The binder covered a largely hydrophobic stretch of helices, with a loop at either end, on a Fic family protein from Bacillaceae. It was a 72-residue minibinder with three helices. All structures and binding outcomes here were computed, with designs judged by their predicted interfaces rather than by measurement.

Target sequence: MQEQINQLFEWYERNKDSLHPIALASHFHFRLVYIHPFADGNGRTARLVMNLILMQHGYPPAIIKAAPEHRLRYYGTLEKASIEGDIEPFVTLVADCVEESLQQYLQGLGIDKQGDDE

Starting binder: SAAERIANLIKEIVAEGLPPQNISPAIEFLEDYIEDLEEERKTSTEPEDKDILREAAAEAHSVLLRTKAALQ

The two are predicted to dock like this:
């Protein structure tokens, strides 16, 4: 358990400046959930870190919608990565979520009616 | 521990700076994460687990405060 966590963070440090941010964040999320270091909350923790990595690099967050079809795709792509070693469907899912959020960000950037707080 | 490594990474990401448009979303994610840690701490029966969760929540709260300060 601890060794797997050490290896994950060593991998992150080695790749954080060279991998595309979506790939970096997606791989981190998958590996953290796969290692399963916590009794509960592994998915939420993985989504937190994934989205902080994305947002650090200027991307909007990847939001996994609550509707059943979106959740089935989320779990199904993670399962495929775990069982078949094929993470690309999960990376694609994250990219799709980022794209959806990006349109919302562009809309929000055009509107600052209230002079916003400091 | 895994909790400590995660807390340190979150701290480093925020310390390096978030783009302004991402500060509010980051606050929301951190608040949800802290809420989850507190819920897990409430339901845990092991004293050692409660201490680990308390420390993780305190570290995450420190990061949350730094993130909110960046809104200025």
């Amino acid at each position: 358990m601890q060794e797997q966590i050490n290896q994950l963070f060593e991998w992150y440090e080695r790749n954080k400046d060279s991998l595309h941010p979506i790939a970096l964040a997606s791989h981190f999320h998958f590996r953290l959930v796969y290692i399963h270091p916590f009794a509960d909350g592994n998915g939420r923790t993985a989504r937190l870190v994934m989205n902080l990595i994305l947002m650090q690099h200027g991307y909007p967050p990847a939001i996994i919608k609550a509707a059943p079809e979106h959740r089935l795709r989320y779990y199904g792509t993670l399962e495929k990565a775990s069982i078949e070693g094929d993470i690309e469907p999960f990376v694609t899912l994250v990219a799709d979520c980022v794209e959806e959020s990006l349109q919302q960000y562009l809309q929000g950037l055009g509107i600052d009616k209230q002079g916003d707080d400091e | 521990s895994a909790a400590e490594r995660i807390a340190n990474l979150i701290k480093e990401i925020v310390a390096e700076g978030l783009p302004p448009q991402n500060i509010s979303p980051a606050i929301e994610f951190l608040e949800d994460y802290i809420e989850d840690l507190e819920e897990e701490r409430k339901t845990s029966t092991e004293p050692e687990d409660k201490d680990i969760l308390r420390e993780a929540a305190a570290e995450a709260h420190s990061v949350l405060l730094r993130t909110k300060a960046a809104l200025q």

The binder's first helix lay across the target's F9, F28, L32 and L52, while its second ran from the target's M55 toward R44 and D40. Each design was made from the best one so far, called the template.

## Design 1: positions 12, 16, 17 and 71

The mutations were E to L at position 12, E to V at 16, G to N at 17 and L to S at 71. E12 had sat near the target's like-charged E13, E16 had hydrogen-bonded to target Q56, G17 had grazed Q56, and L71 had made no lasting contact. Predicted affinity was far lower. Neither L12 nor V16 engaged the target, so losing the hydrogen bond may have outweighed any relief of repulsion.

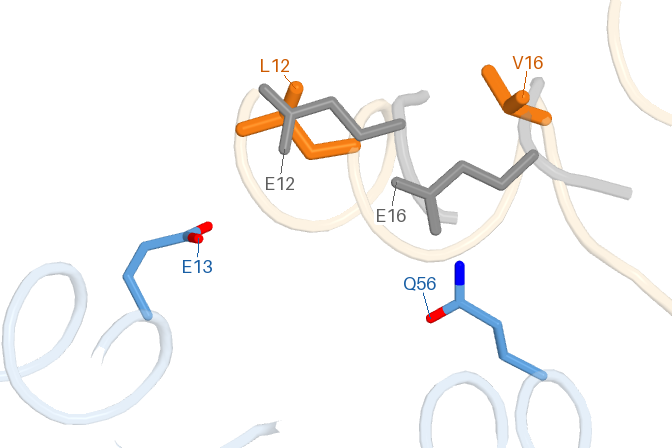
E to V at position 16 and E to L at 12, with old side chains gray, new ones orange, and target E13 and Q56 blue. Only one of the repeated predictions is pictured each time, with dashes for its possible hydrogen bonds; the text follows the consensus of the predictions, so the two can differ.

## Design 2: positions 5, 22, 29 and 36

This design combined R to K at position 5, N to Q at 22, F to A at 29 and D to F at 36. On the target, R5 had met I5, N6 and F9; N22 the backbone of M55 and Y59; F29 a patch of N51, P61 and I63; and D36 had touched R44. The design was predicted to bind more weakly. Although F36 added target G41, hydrogen bonds to N6 and M55 disappeared and alanine left the phenylalanine's patch uncovered. Any of these losses could have contributed.

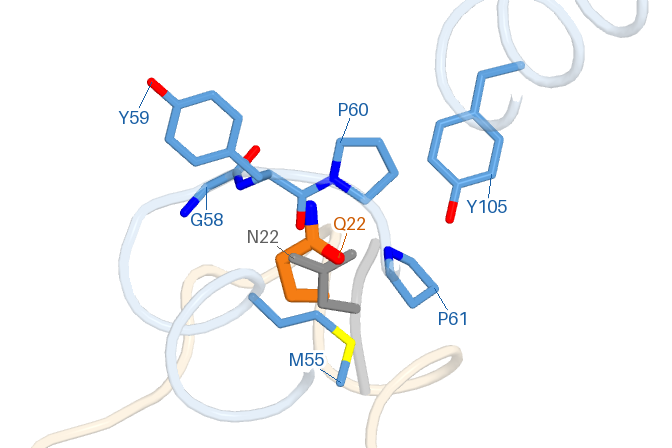
N to Q at position 22, beside target M55 and Y59.

## Design 3: position 6

I to Q at position 6 replaced a side chain nestled among target F9, F28, L32, T45 and V49. The mutation was predicted to be damaging. Glutamine kept only T45, and its hydrogen bond there probably could not repay the lost hydrophobic contact.

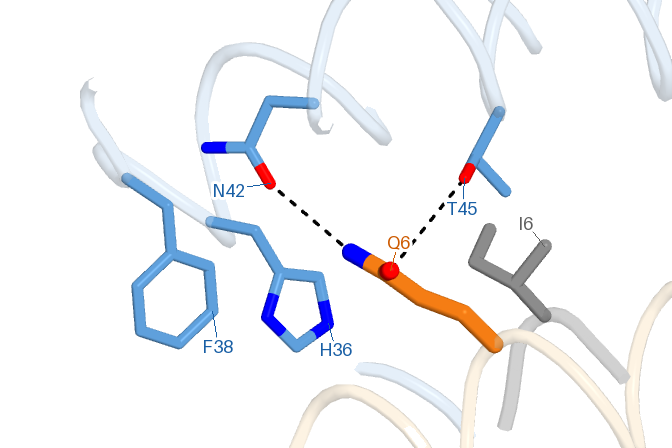
I to Q at position 6 near target F38 and T45, with the old binder laid onto the new pose.

## Design 4: positions 9 and 32

L to E at position 9 came with D to Y at 32. L9 had rested against the target's aromatic F9, Y12 and F28, whereas D32 had no regular partner. The pair was predicted to be severely deleterious, and the binder could not be placed reliably. Burying a carboxylate among aromatic rings was the likelier problem, though it was not tested alone.

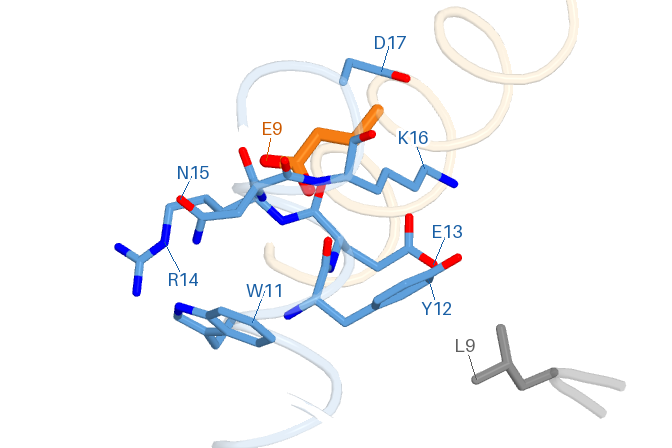
L to E at position 9 near target Y12 and E13, with the variant laid onto the template's pose.

## Design 5: positions 21 and 25

Q to R at position 21 and P to Y at 25 altered the start of the second helix, where Q21 had touched target Y105 and P25 had brushed M55 and P61. Predicted affinity fell. R21 retained its partner and Y25 lay against target M55, P61 and Y105, so the contacts did not explain the decline.

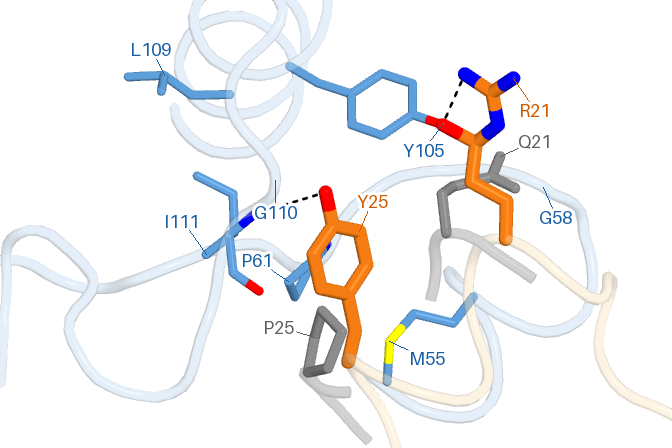
P to Y at position 25 and Q to R at 21, with target M55, P61 and Y105.

## Design 6: positions 5, 22, 29 and 32

The mutations were R to Q at position 5, N to Y at 22, F to Q at 29 and D to E at 32. R5 had hydrogen-bonded to target N6, and N22 to the backbone of M55 and Y59. F29 had covered target N51, P61 and I63, while D32 had been free. This design was predicted to bind more tightly and became the template.

Y22 spread over the target's M55, G58, Y59, P60 and Y105 and hydrogen-bonded to the G58 backbone. Q5 formed hydrogen bonds with target Q2 and N6, Q29 formed one with N51, and E32 stayed free. A broad ring on the loop and amides facing polar partners both plausibly helped, but their contributions could not be separated.

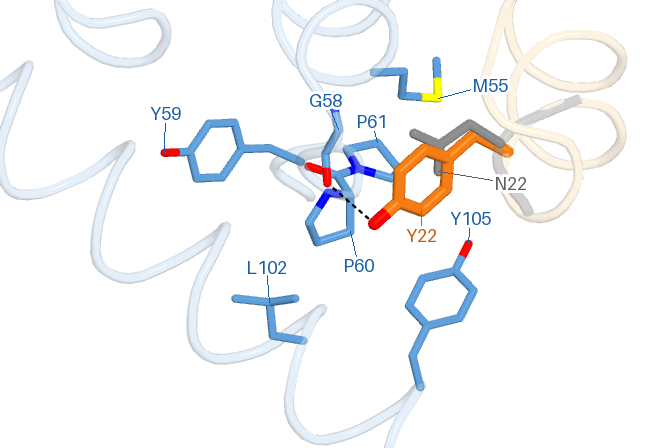
N to Y at position 22, among target M55, G58, Y59, P60 and Y105.

## Design 7: position 9

L to I at position 9 reshaped the residue facing target F9, Y12 and F28. Weaker binding was predicted. Isoleucine no longer reached Y12, suggesting that leucine's shape mattered as well as its hydrophobicity.

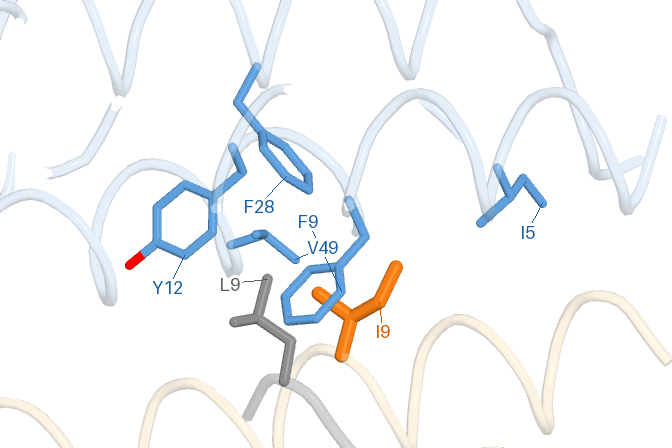
L to I at position 9, with target F9, Y12 and F28.

## Design 8: positions 6, 10, 13 and 16

The first helix received I to Q at position 6, I to V at 10, I to N at 13 and E to D at 16. The isoleucines had covered a target strip including F9, L32, L48, L52 and I53, and E16 had hydrogen-bonded to Q56. Predicted affinity dropped steeply. No dependable binding arrangement emerged, probably because much of the helix's hydrophobic face had been removed.

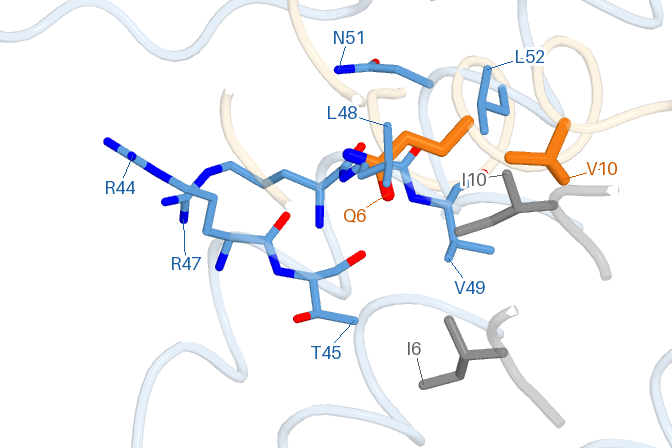
I to Q at position 6 and I to V at 10 near target T45, L48 and L52, with the variant laid onto the template's pose.

## Design 9: positions 13, 18, 22 and 32

This design carried I to L at position 13, L to V at 18, Y to L at 22 and E to T at 32. I13 had touched target L52, I53 and Q56, L18 had met M55 and Q56, and Y22 had covered the loop around Y59; E32 had no partner. The combination was predicted to be highly damaging. L13 lost target Q56, V18 fell out of contact and L22 kept only M55. The smaller side chains at 18 and 22 likely left this end poorly filled.

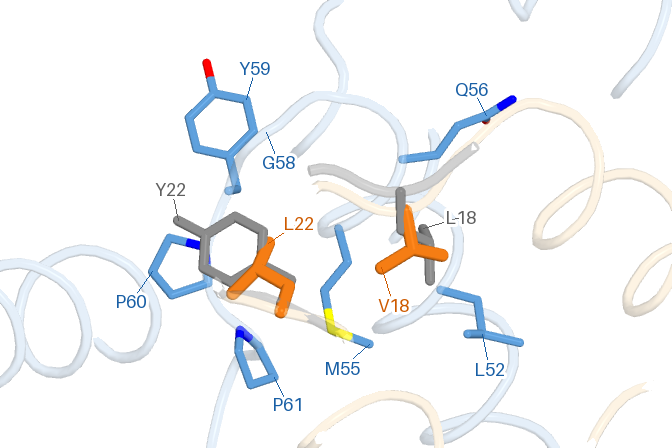
Y to L at position 22 and L to V at 18, near target M55, Q56 and Y59.

## Design 10: positions 18 and 22

L to F at position 18 accompanied Y to V at 22. L18 had leaned on target M55 and Q56, and Y22 had spanned M55, the adjoining loop and Y105. Predicted affinity was lower. F18 gained target L52, but V22 held only M55, again suggesting that an aliphatic residue could not replace tyrosine's reach and hydrogen bond.

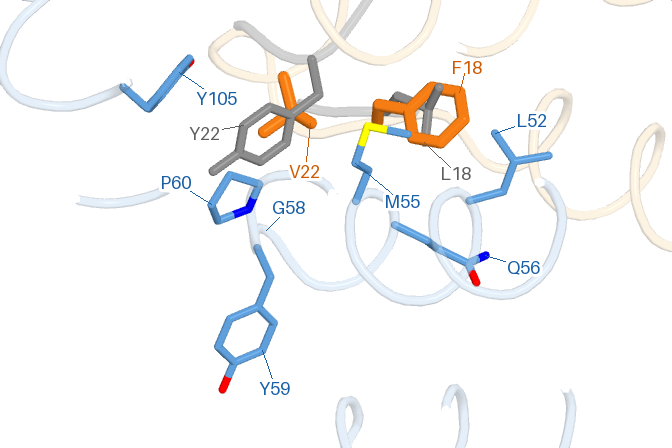
Y to V at position 22 and L to F at 18, with target L52, M55 and Y105.

## Design 11: position 13

I to K at position 13 put a charge where isoleucine had met target L52, I53 and Q56. It was predicted to be deleterious. Lysine hydrogen-bonded to target Y12 and Q56 but gave up I53, and binder L9 lost Y12. The new bonds apparently did not offset the poorer hydrophobic fit.

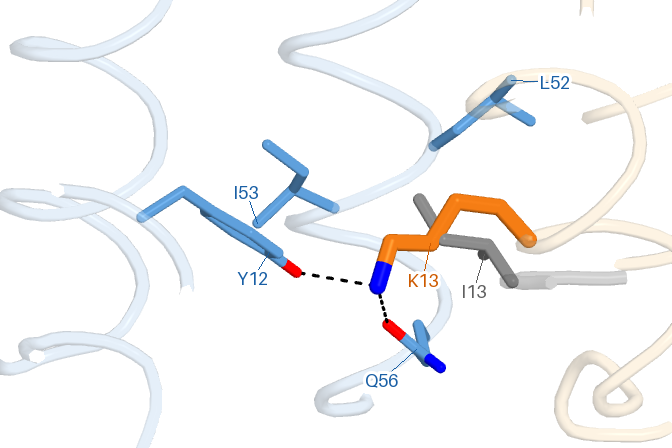
I to K at position 13, among target Y12, L52, I53 and Q56.

## Design 12: position 19

P to E at position 19 changed a loop residue that had only skimmed target M55 and G58. The design was predicted to bind more weakly. Contacts were unchanged and offered no explanation, though proline may have helped hold the binder's loop in shape.

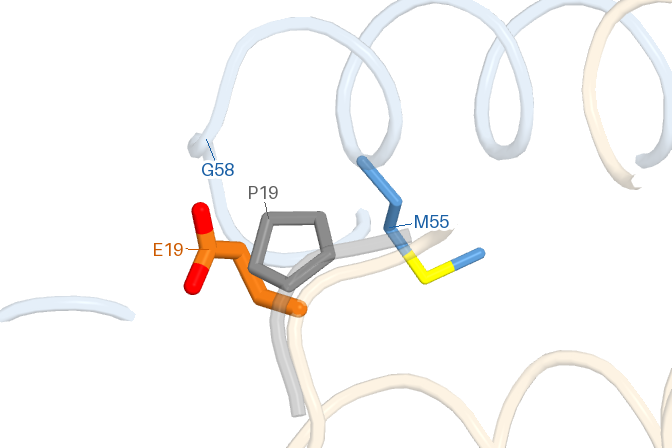
P to E at position 19, beside target M55 and G58.

## Design 13: positions 5 and 29

Q to R at position 5 and Q to I at 29 replaced the glutamines that had hydrogen-bonded to target Q2, N6 and N51. Predicted affinity declined. R5 kept the bond to N6 but not Q2, and I29 met target L48 and L52 instead of N51. This was consistent with those polar pairings being useful, without showing which mattered more.

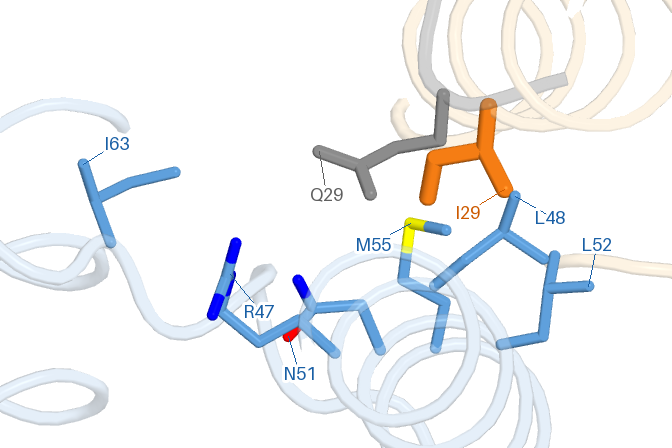
Q to I at position 29, with target L48, N51 and L52.

## Design 14: position 33

Y to W at position 33 enlarged the ring lying over target T45 and L48. The mutation was predicted to be damaging. Tryptophan retained both partners and added a hydrogen bond to T45, leaving the result unexplained by its contacts.

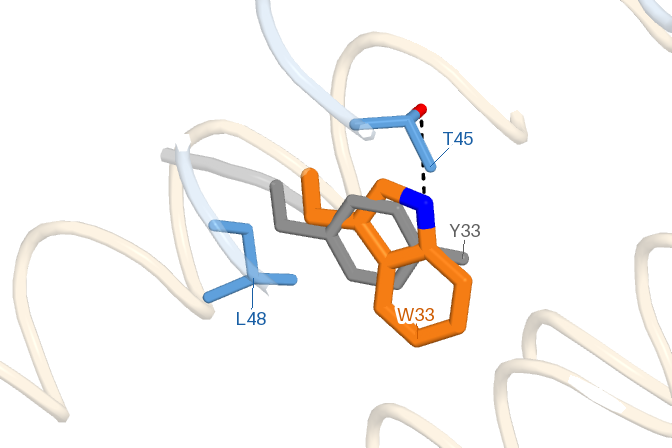
Y to W at position 33, over target T45 and L48.

## Design 15: positions 22, 30, 32 and 36

The second helix received Y to E at position 22, L to A at 30, E to R at 32 and D to V at 36. Y22 had covered the target's loop around Y59, L30 had touched L48, and D36 had formed a salt bridge with R44; E32 had been free. Far weaker binding was predicted, and the binder's placement became uncertain. Removing nonpolar bulk at 22 and 30 was one plausible cause.

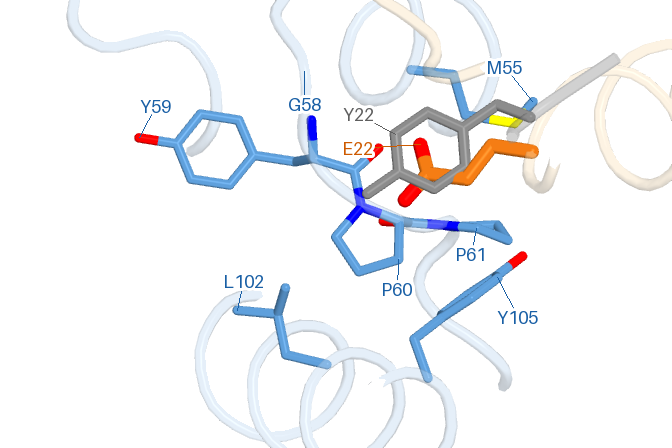
Y to E at position 22 near target M55, Y59 and Y105, with the variant laid onto the template's pose.

## Design 16: position 36

D to E at position 36 lengthened the acid paired with target R44. The mutation was predicted to be neutral and was not carried forward. Glutamate preserved the salt bridge, presumably because the flexible arginine could accommodate either length.

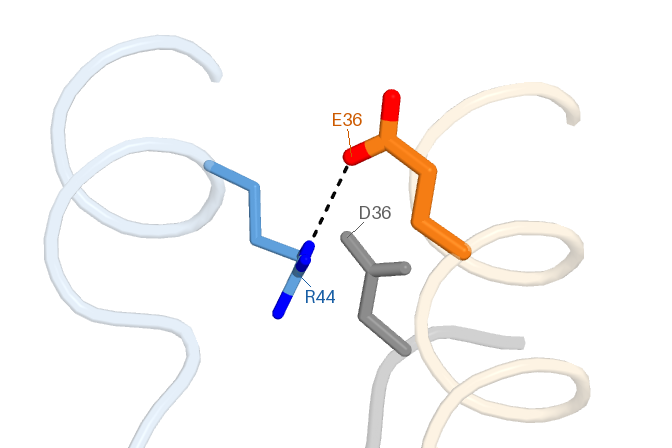
D to E at position 36, facing target R44.

## Design 17: position 40

E to I at position 40 replaced a glutamate that had lain against the target's D40. Predicted affinity was far higher, and this design became the template. Isoleucine still touched D40, while binder Y33 gained a hydrogen bond to target T45 and binder I52 reached target F38. Removing the repulsion between neighbouring acids probably let this end of the binder settle closer.

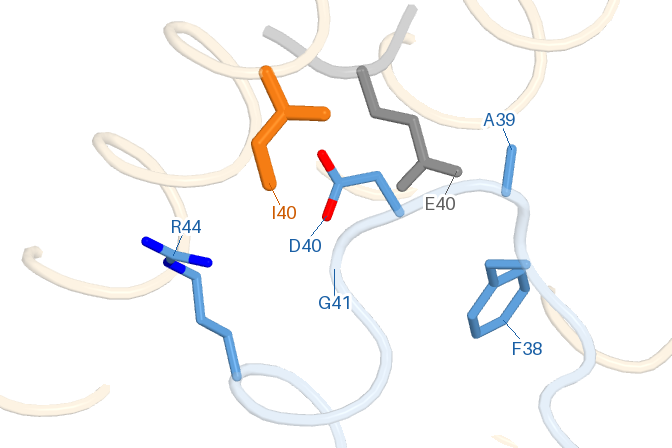
E to I at position 40, with target F38, D40 and R44.

## Design 18: positions 30 and 36

L to F at position 30 was paired with D to F at 36. L30 had touched target L48, and D36 had held the salt bridge to R44. Together they were predicted to be beneficial, and both were kept.

F30 covered target L48 and L52, and F36 lay against G41 and R44. In the binder's third helix, D49 replaced I52 against target F38, and K50 hydrogen-bonded to the backbone of target D40. The added aromatic surface may have outweighed the lost salt bridge. Neither mutation was isolated, however, and F36 had also appeared in design 2, where predicted affinity fell.

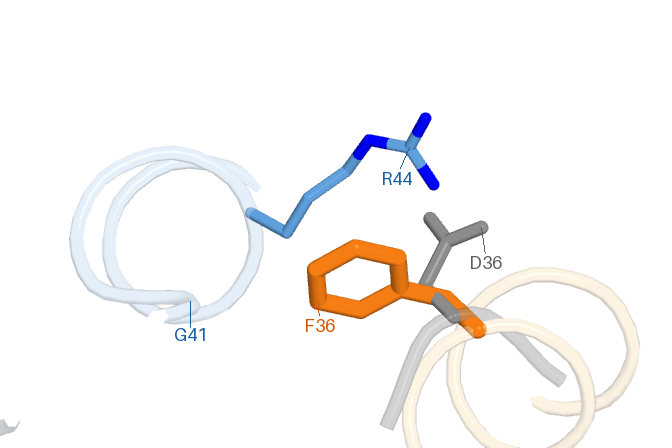
D to F at position 36, beside target G41 and R44.

## The resulting binder

Design 18 was the best overall: SAAEQIANLIKEIVAEGLPPQYISPAIEQFEEYIEFLEEIRKTSTEPEDKDILREAAAEAHSVLLRTKAALQ

It had a confidently modelled interface and was predicted to bind far more tightly than the starting binder. It carried Q5, Y22, Q29 and E32 from design 6, I40 from design 17, and the added F30 and F36.

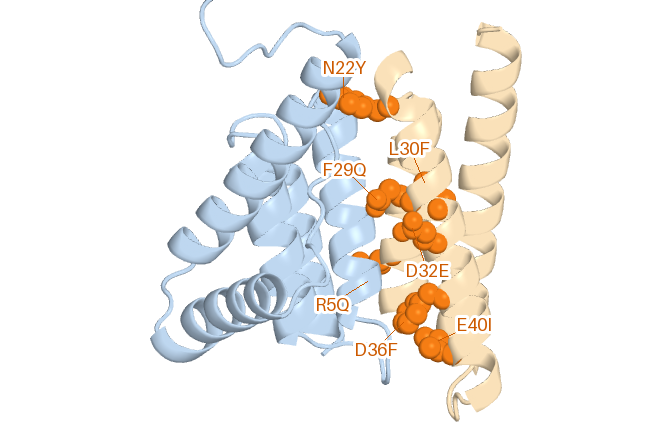
The final complex, with the target pale blue, the binder pale orange and side chains that differ from the start as orange spheres.

## What the predictions favored

On the binder's first helix, the predictions favored a hydrophobic face of I6, L9, I10 and I13 over the target's F9, F28, L32 and L52, edged by hydrogen bonds from binder Q5 and E16. Single mutations supported the choices at 6, 9 and 13. Around the target's M55 and the following loop, they favored binder L18, P19 and tyrosine at 22, although 18 and 22 were only ever changed alongside other positions.

Along the second helix, the preferred combination placed an amide at 29 facing target N51, aromatic rings at 30, 33 and 36 over target L48, T45 and R44, and an uncharged, hydrophobic residue at 40. That last choice gave the clearest predicted gain from a single mutation.

The predictions argued against an acid beside target D40, polar or charged residues in the first helix's hydrophobic face, and smaller side chains at binder positions 18 and 22. Even isoleucine at 9 and tryptophan at 33 lowered predicted affinity, so neither a conservative substitution nor an extra hydrogen bond could be assumed to suit this surface.